User: Which surface does this minibinder cover on the transport-associated OB type 1 domain-containing protein from Campylobacter ureolyticus?

Target: MNKIKAKVTNIKECGDLSHLFLDSCIGNLSLVMLSADFDIGDEIEIGFKESVVAVLVGKCDTLSYSNQIKVIINLVEMGEILTKICGIYKSSNVEIISLITTNSAKRLNLKSGDEATFLIKATDMFVV

Starting binder: SITIMKIRRLLKQMQAAKTQEEKIRVYREYRAVVKGYEDNGEDSPTLNIAIHQATNQIEYILNQ

Predicted structure:
Amino acid sequence: MNKIKAKVTNIKECGDLSHLFLDSCIGNLSLVMLSADFDIGDEIEIGFKESVVAVLVGKCDTLSYSNQIKVIINLVEMGEILTKICGIYKSSNVEIISLITTNSAKRLNLKSGDEATFLIKATDMFVV
Amino acid sequence: SITIMKIRRLLKQMQAAKTQEEKIRVYREYRAVVKGYEDNGEDSPTLNIAIHQATNQIEYILNQ
């Protein structure tokens, strides 16, 4: 489980859902959740599973992922089916873990020292 | 909706739970609410997202 401390900077509500906008040590983030009593300025902790972290190599500005975290790959641990990828967010030195298929890791040719972008949907990030 | 109101109450109970026994009791009640929603044949994409996120929160707390 990836866990990051964050501060609520904006809230948009519609019906039973809230879209929280967050400031954190890994940049600006957002998540969608069941509406609750949050205030701007609230300090919270957020979580997201390693398995929902997608990996982009190169640049693309036409993605629907709300959370796009630029990292340097620190470690690639290949299993037979699943590969664990450790990315470091440069300015805070925070570690973020992605878990993808080994077939995808090989196709992307992921190696330590590579630049990548970790992608997480706002609907896959939650308050802990 | 009645489903959403029950989920909000159960999230608050889970966040306030102090023992593993309390967490398991709240989790079982939560699963019953979700099952009731599914058994009624409702399929609301926005409510499904709310349930998905509430499930993530509750399962995280259960496993602490």
């Amino acid at each position: 489980m990836n866990k990051i401390k964050a501060k609520v900077t904006n809230i948009k509500e519609c019906g039973d859902l809230s879209h929280l906008f967050l400031d954190s040590c890994i940049g600006n983030l957002s998540l969608v959740m069941l509406s609750a009593d949050f205030d701007i300025g609230d300090e919270i902790e957020i979580g997201f599973k390693e398995s929902v972290v997608a990996v982009l190599v190169g640049k693309c500005d036409t993605l629907s992922y709300s959370n796009q975290i630029k990292v340097i790959i620190n470690l690639v641990e290949m299993g037979e089916i699943l590969t664990k990828i450790c990315g470091i967010y440069k300015s805070s030195n925070v570690e973020i873990i992605s878990l993808i298929t080994t077939n995808s890791a090989k196709r992307l040719n992921l190696k330590s020292g590579d630049e990548a972008t970790f992608l997480i949907k706002a609907t896959d990030m939650f308050v802990v | 909706s009645i489903t959403i109101m029950k989920i909000r109450r159960l999230l608050k109970q889970m966040q306030a739970a102090k023992t593993q026994e309390e967490k398991i009791r709240v989790y079982r009640e939560y699963r019953a609410v979700v099952k009731g929603y599914e058994d009624n044949g409702e399929d609301s994409p926005t409510l499904n997202i709310a349930i998905h996120q509430a499930t993530n929160q509750i399962e995280y707390i259960l496993n602490q």

Model: It covers a largely hydrophobic patch formed by the target's L17, V32, M33, L34 and F126, with charged D16, K49 and D124 nearby. Binder helices 1 and 3 make the contacts. All structures and binding changes here are computed, not measured. Each step mutates the best design so far, called the template.

User: What does R to M at position 8 do?

Model: R8, in helix 1, rests against target L34 and S35 and hydrogen-bonds to the S35 backbone. Predicted binding is about the same, so the template stays. Methionine keeps only the L34 contact, suggesting that the bond is dispensable.

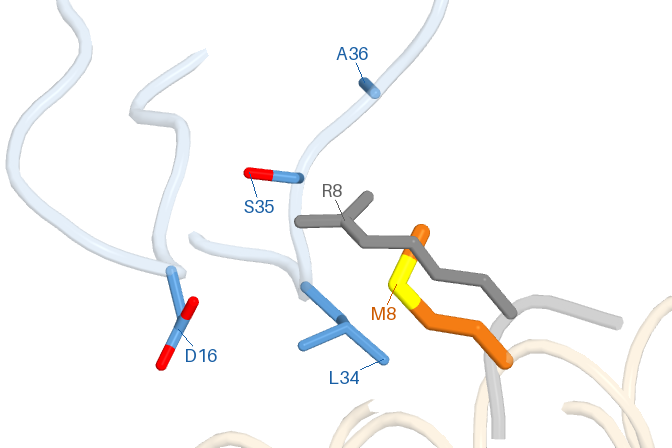
R to M at position 8 near target D16, L34 and S35, with the old side chain gray, the new one orange and target residues blue. Here and below, any dashes link polar atoms that lie close in one sampled model; the description keeps to bonds found in a majority of the models.

User: And I to H at position 4 with I to M at 7?

Model: Both helix 1 isoleucines touch target L34, and I4 also meets target D16. The pair is predicted to weaken binding and is dropped. No reliable pose emerges, so contacts cannot explain why.

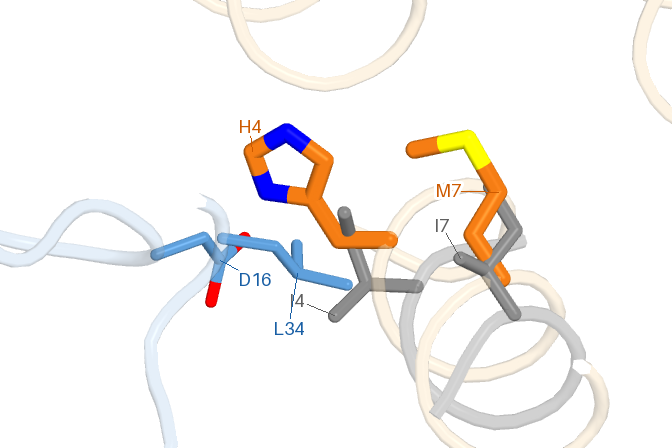
I to H at position 4 and I to M at 7, beside target D16 and L34.

User: What about I to T at position 24 with N to S at 40?

Model: Both sit in helix 2, without lasting target contact. The variant is predicted to bind better and becomes the template. Neither new residue reaches the target, and the contact shifts elsewhere do not explain the gain.

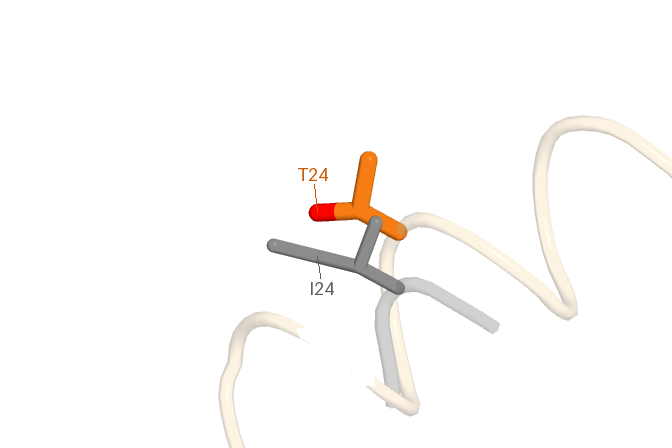
I to T at position 24, with no target residue close enough to draw.

User: I to Q at position 4 with Q to L at 57?

Model: I4 touches target D16, while Q57, in helix 3, lies against target F126 and bonds to the V127 backbone. This step scores below the template. Q4 meets target L34, and L57 contacts target F126 and V128 without the bond. Binder R8 also loses its salt bridge to target D16. Either mutation could be responsible.

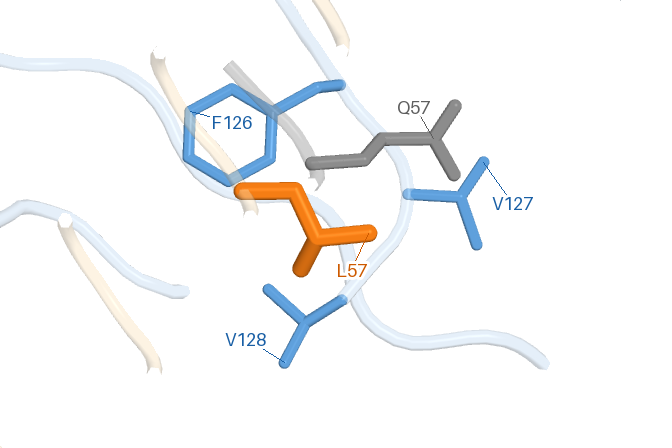
Q to L at position 57, beside target F126, V127 and V128.

User: H to R at position 52 with N to E at 56?

Model: In helix 3, H52 hydrogen-bonds to target D124 and the T123 backbone, and N56 leans on target F126. The predicted effect is negative. R52 and E56 form salt bridges with target D124 and K49 respectively, but these may not repay the cost of stripping water from the charges.

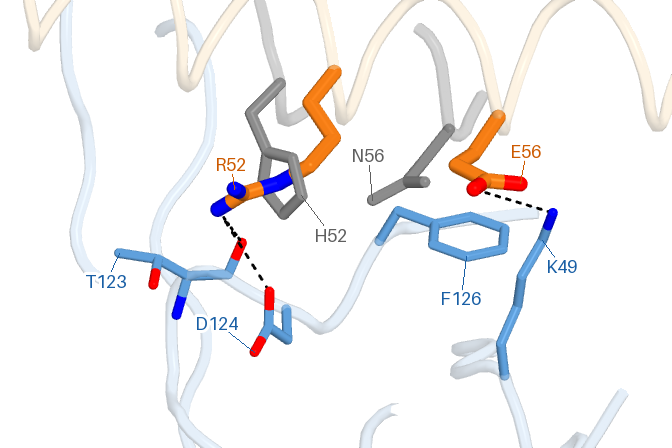
H to R at position 52 and N to E at 56, with target K49, T123, D124 and F126.

User: How about R to K at position 8 with I to A at 58?

Model: Here R8 pairs with target D16, touches L34 and bonds to the D16 and S35 backbones. Binder I58 has no stable target contact. The variant is predicted to bind more weakly. K8 lets go of target D16, and A58 might support helix 3 less well, but this step cannot separate the two.

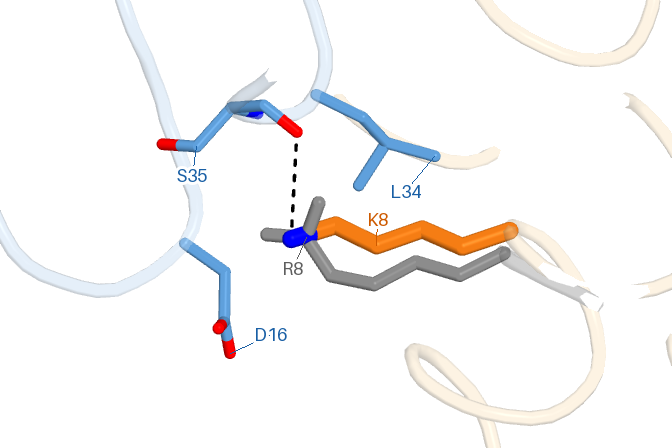
R to K at position 8, near target D16, L34 and S35.

User: Q to V at position 57 with E to H at 59?

Model: Q57 contacts target F126 and the V127 backbone, and E59 forms a salt bridge with target K49. The pair scores level with the template, which stays. Valine still touches target F126, while the backbone bond and bridge vanish, so neither seems essential.

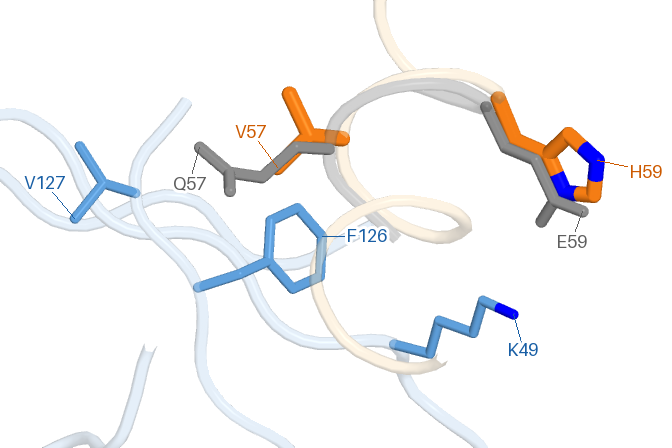
Q to V at position 57 and E to H at 59, with target K49, F126 and V127.

User: What does Q to D at position 53 do?

Model: Q53, midway along helix 3, touches target V32 and M33 and bonds to the backbones of V32, T123 and M125. The mutation is predicted to strengthen binding greatly, giving a new template. Aspartate stays against target M33 and trades those bonds for one to the L34 backbone. Its short, charged side chain may be well placed to accept a backbone NH.

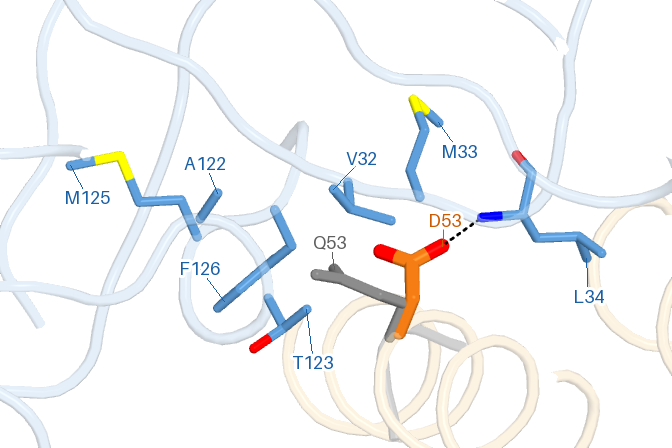
Q to D at position 53, among target V32, M33, L34, T123 and M125.

User: D to H at position 53 with N to D at 56?

Model: D53 holds target M33 and the L34 backbone, and N56 touches target F126. This variant is predicted to bind far worse. H53 bonds to the target's V32 and M125 backbones, much as glutamine does, and D56 replaces binder E59 as the partner of target K49. Losing the aspartate at 53 is a plausible cause, though it is not isolated.

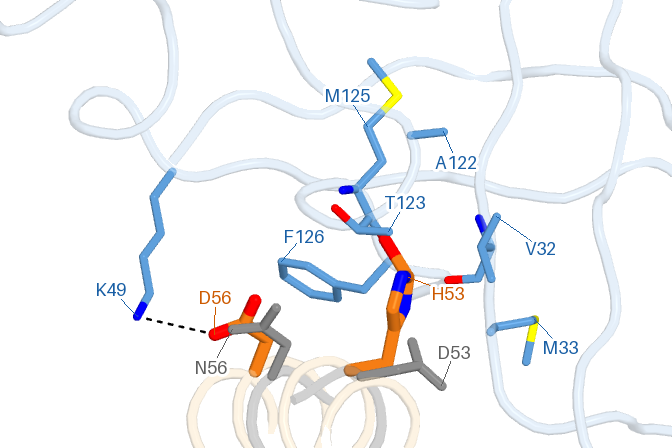
D to H at position 53 and N to D at 56, with target V32, M33, K49, M125 and F126.

User: R to Y at position 8 with N to W at 56?

Model: R8 engages target D16, L34 and S35, while N56 rests on target F126. The pair scores far below the template. It has no dependable pose, so crowding by either large ring is only a guess.

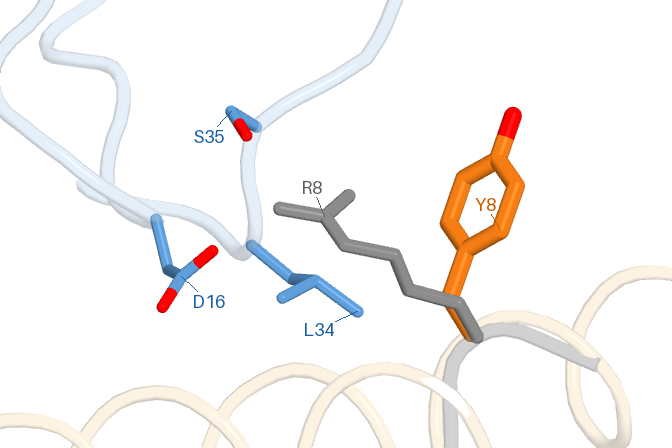
R to Y at position 8, laid onto the template's pose, near target D16, L34 and S35.

User: A to V at position 54 with Q to R at 57?

Model: A54, in helix 3, makes no consistent target contact, and Q57 now touches only target F126. The variant is predicted to bind more tightly and becomes the template. V54 reaches target L34, as does binder I4, while R57 keeps target F126 and restores the V127 backbone bond. Fuller hydrophobic packing, the bond or both may help.

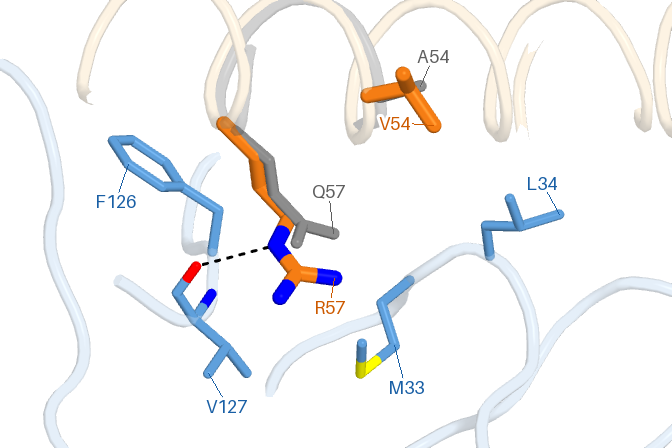
A to V at position 54 and Q to R at 57, with target M33, L34, F126 and V127.

User: I to F at position 49 with N to F at 56?

Model: I49, in helix 3, sits against target L17 and T123, and N56 against target F126. The predicted effect is strongly negative. F49 adds target V32 and M33, and F56 adds target M1 and K49, but binder H52, R57 and E59 each lose an interaction. The rings may wedge the helix out of position.

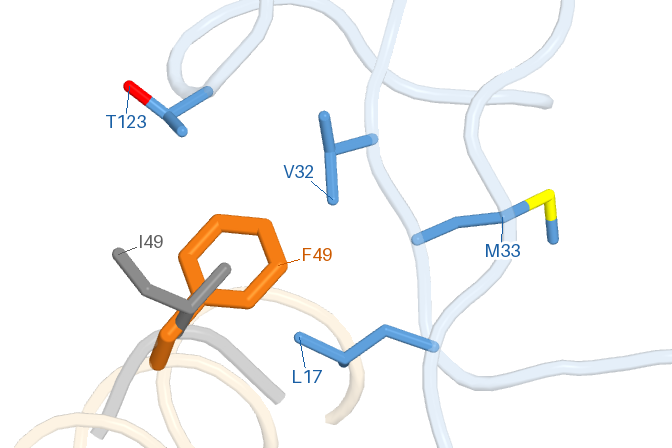
I to F at position 49, among target L17, V32, M33 and T123.

User: What about R to K at position 8 alone?

Model: R8 now touches target L34 and bonds to the backbone and side chain of S35. Predicted binding hardly changes, and arginine stays. Lysine keeps the packing and the side-chain bond. This hints that alanine at 58 drives the earlier paired loss, although the templates differ.

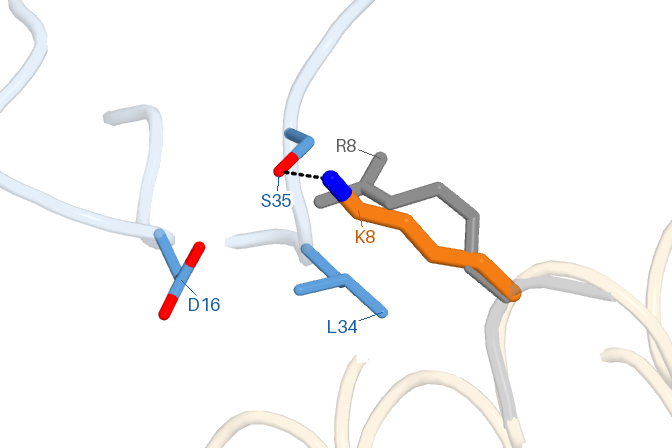
R to K at position 8, beside target D16, L34 and S35.

User: N to L at position 56?

Model: N56 lies against target F126. Leucine scores about even with the template and is not kept. It retains that contact and adds target D124, so asparagine's amide appears unnecessary.

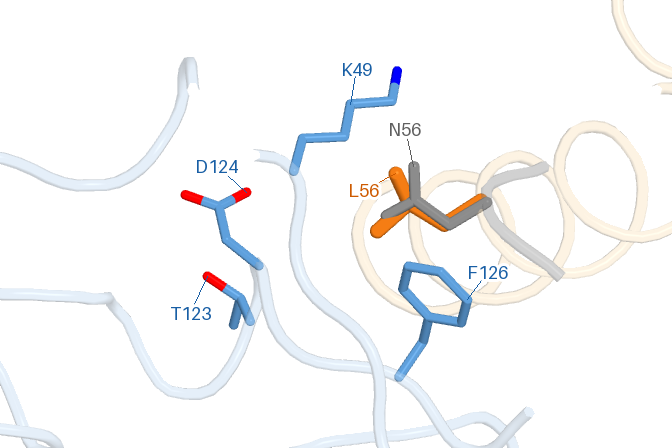
N to L at position 56, near target K49, T123, D124 and F126.

User: H to F at position 52?

Model: H52 bonds to target D124 and the T123 backbone. The mutation is predicted to weaken binding. Phenylalanine only grazes those residues, and binder E59 loses target K49. A ring without polar atoms cannot make histidine's hydrogen bonds, which probably accounts for the drop.

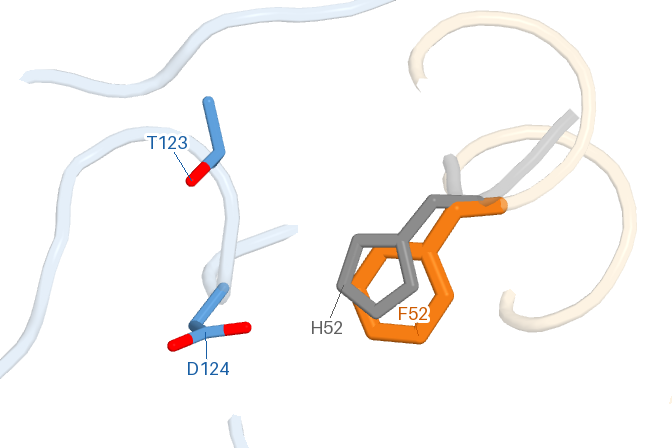
H to F at position 52, beside target T123 and D124.

User: V to I at position 26 with S to D at 44?

Model: V26, in helix 2, and S44, in a loop, lack persistent target contacts. The predicted effect is neutral, and the template stays. The replacements also remain off the interface, which may be why.

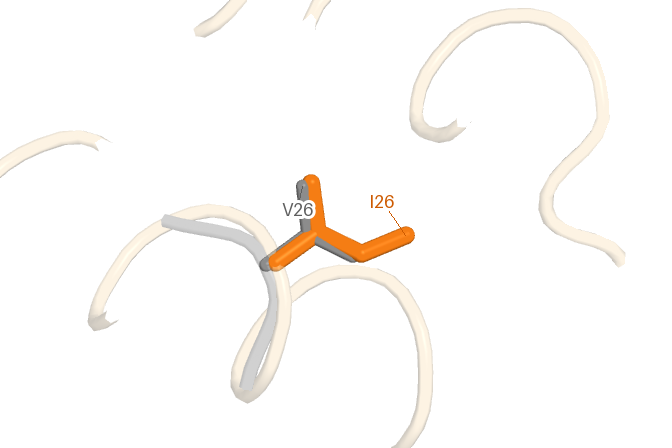
V to I at position 26, with no target residue near enough to show.

User: R to N at position 8 with A to K at 50?

Model: R8 contacts target L34 and S35, while A50, in helix 3, just brushes target L17 and L34. The variant is predicted to bind far more weakly. No trustworthy pose shows why. Lysine may put bulk and charge against the leucines, or asparagine may be too short.

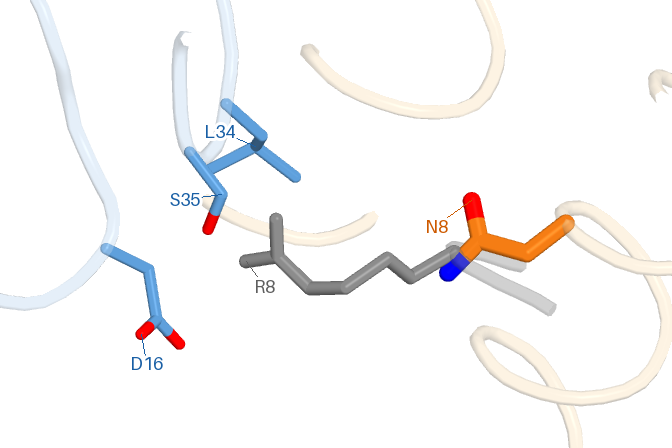
R to N at position 8, near target D16, L34 and S35.

User: Which design ranks highest overall?

Model: The current template, predicted to bind far better than the start. It carries I to T at position 24, N to S at 40, Q to D at 53, A to V at 54 and Q to R at 57.

Final binder: SITIMKIRRLLKQMQAAKTQEEKTRVYREYRAVVKGYEDSGEDSPTLNIAIHDVTNRIEYILNQ

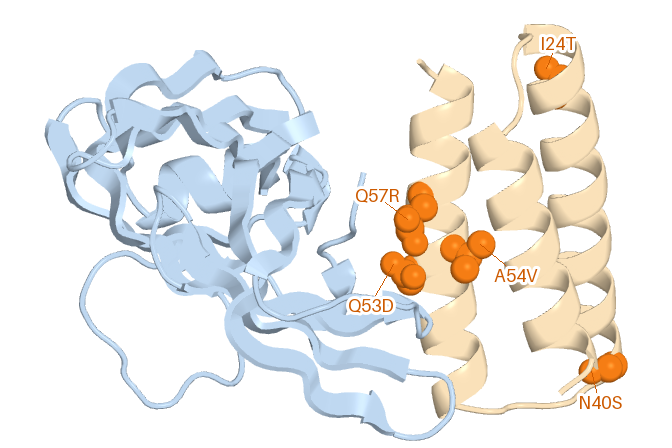
The final complex, with the target pale blue, the binder pale orange and side chains that differ from the start as orange spheres.

User: What does this target want from a binder?

Model: The predictions favor hydrophobic packing around well-placed hydrogen bonds, mostly from helix 3. The clearest preferences are aspartate at 53, facing the target's L34 backbone, and histidine at 52, facing target T123 and D124. Valine at 54 and arginine at 57 are favored as a pair. Binder I4, T46 and I49 help cover target L34 and L17, and binder Y60 lies on target F126 and V128, though none is varied alone.

Position 8 tolerates long, flexible side chains that reach target L34, and 56 accepts asparagine or leucine. On the evidence of paired mutations only, the predictions disfavor large rings at 8, 49 and 56, acids at 56 and lysine at 50. Extra contacts or salt bridges do not by themselves improve predicted binding.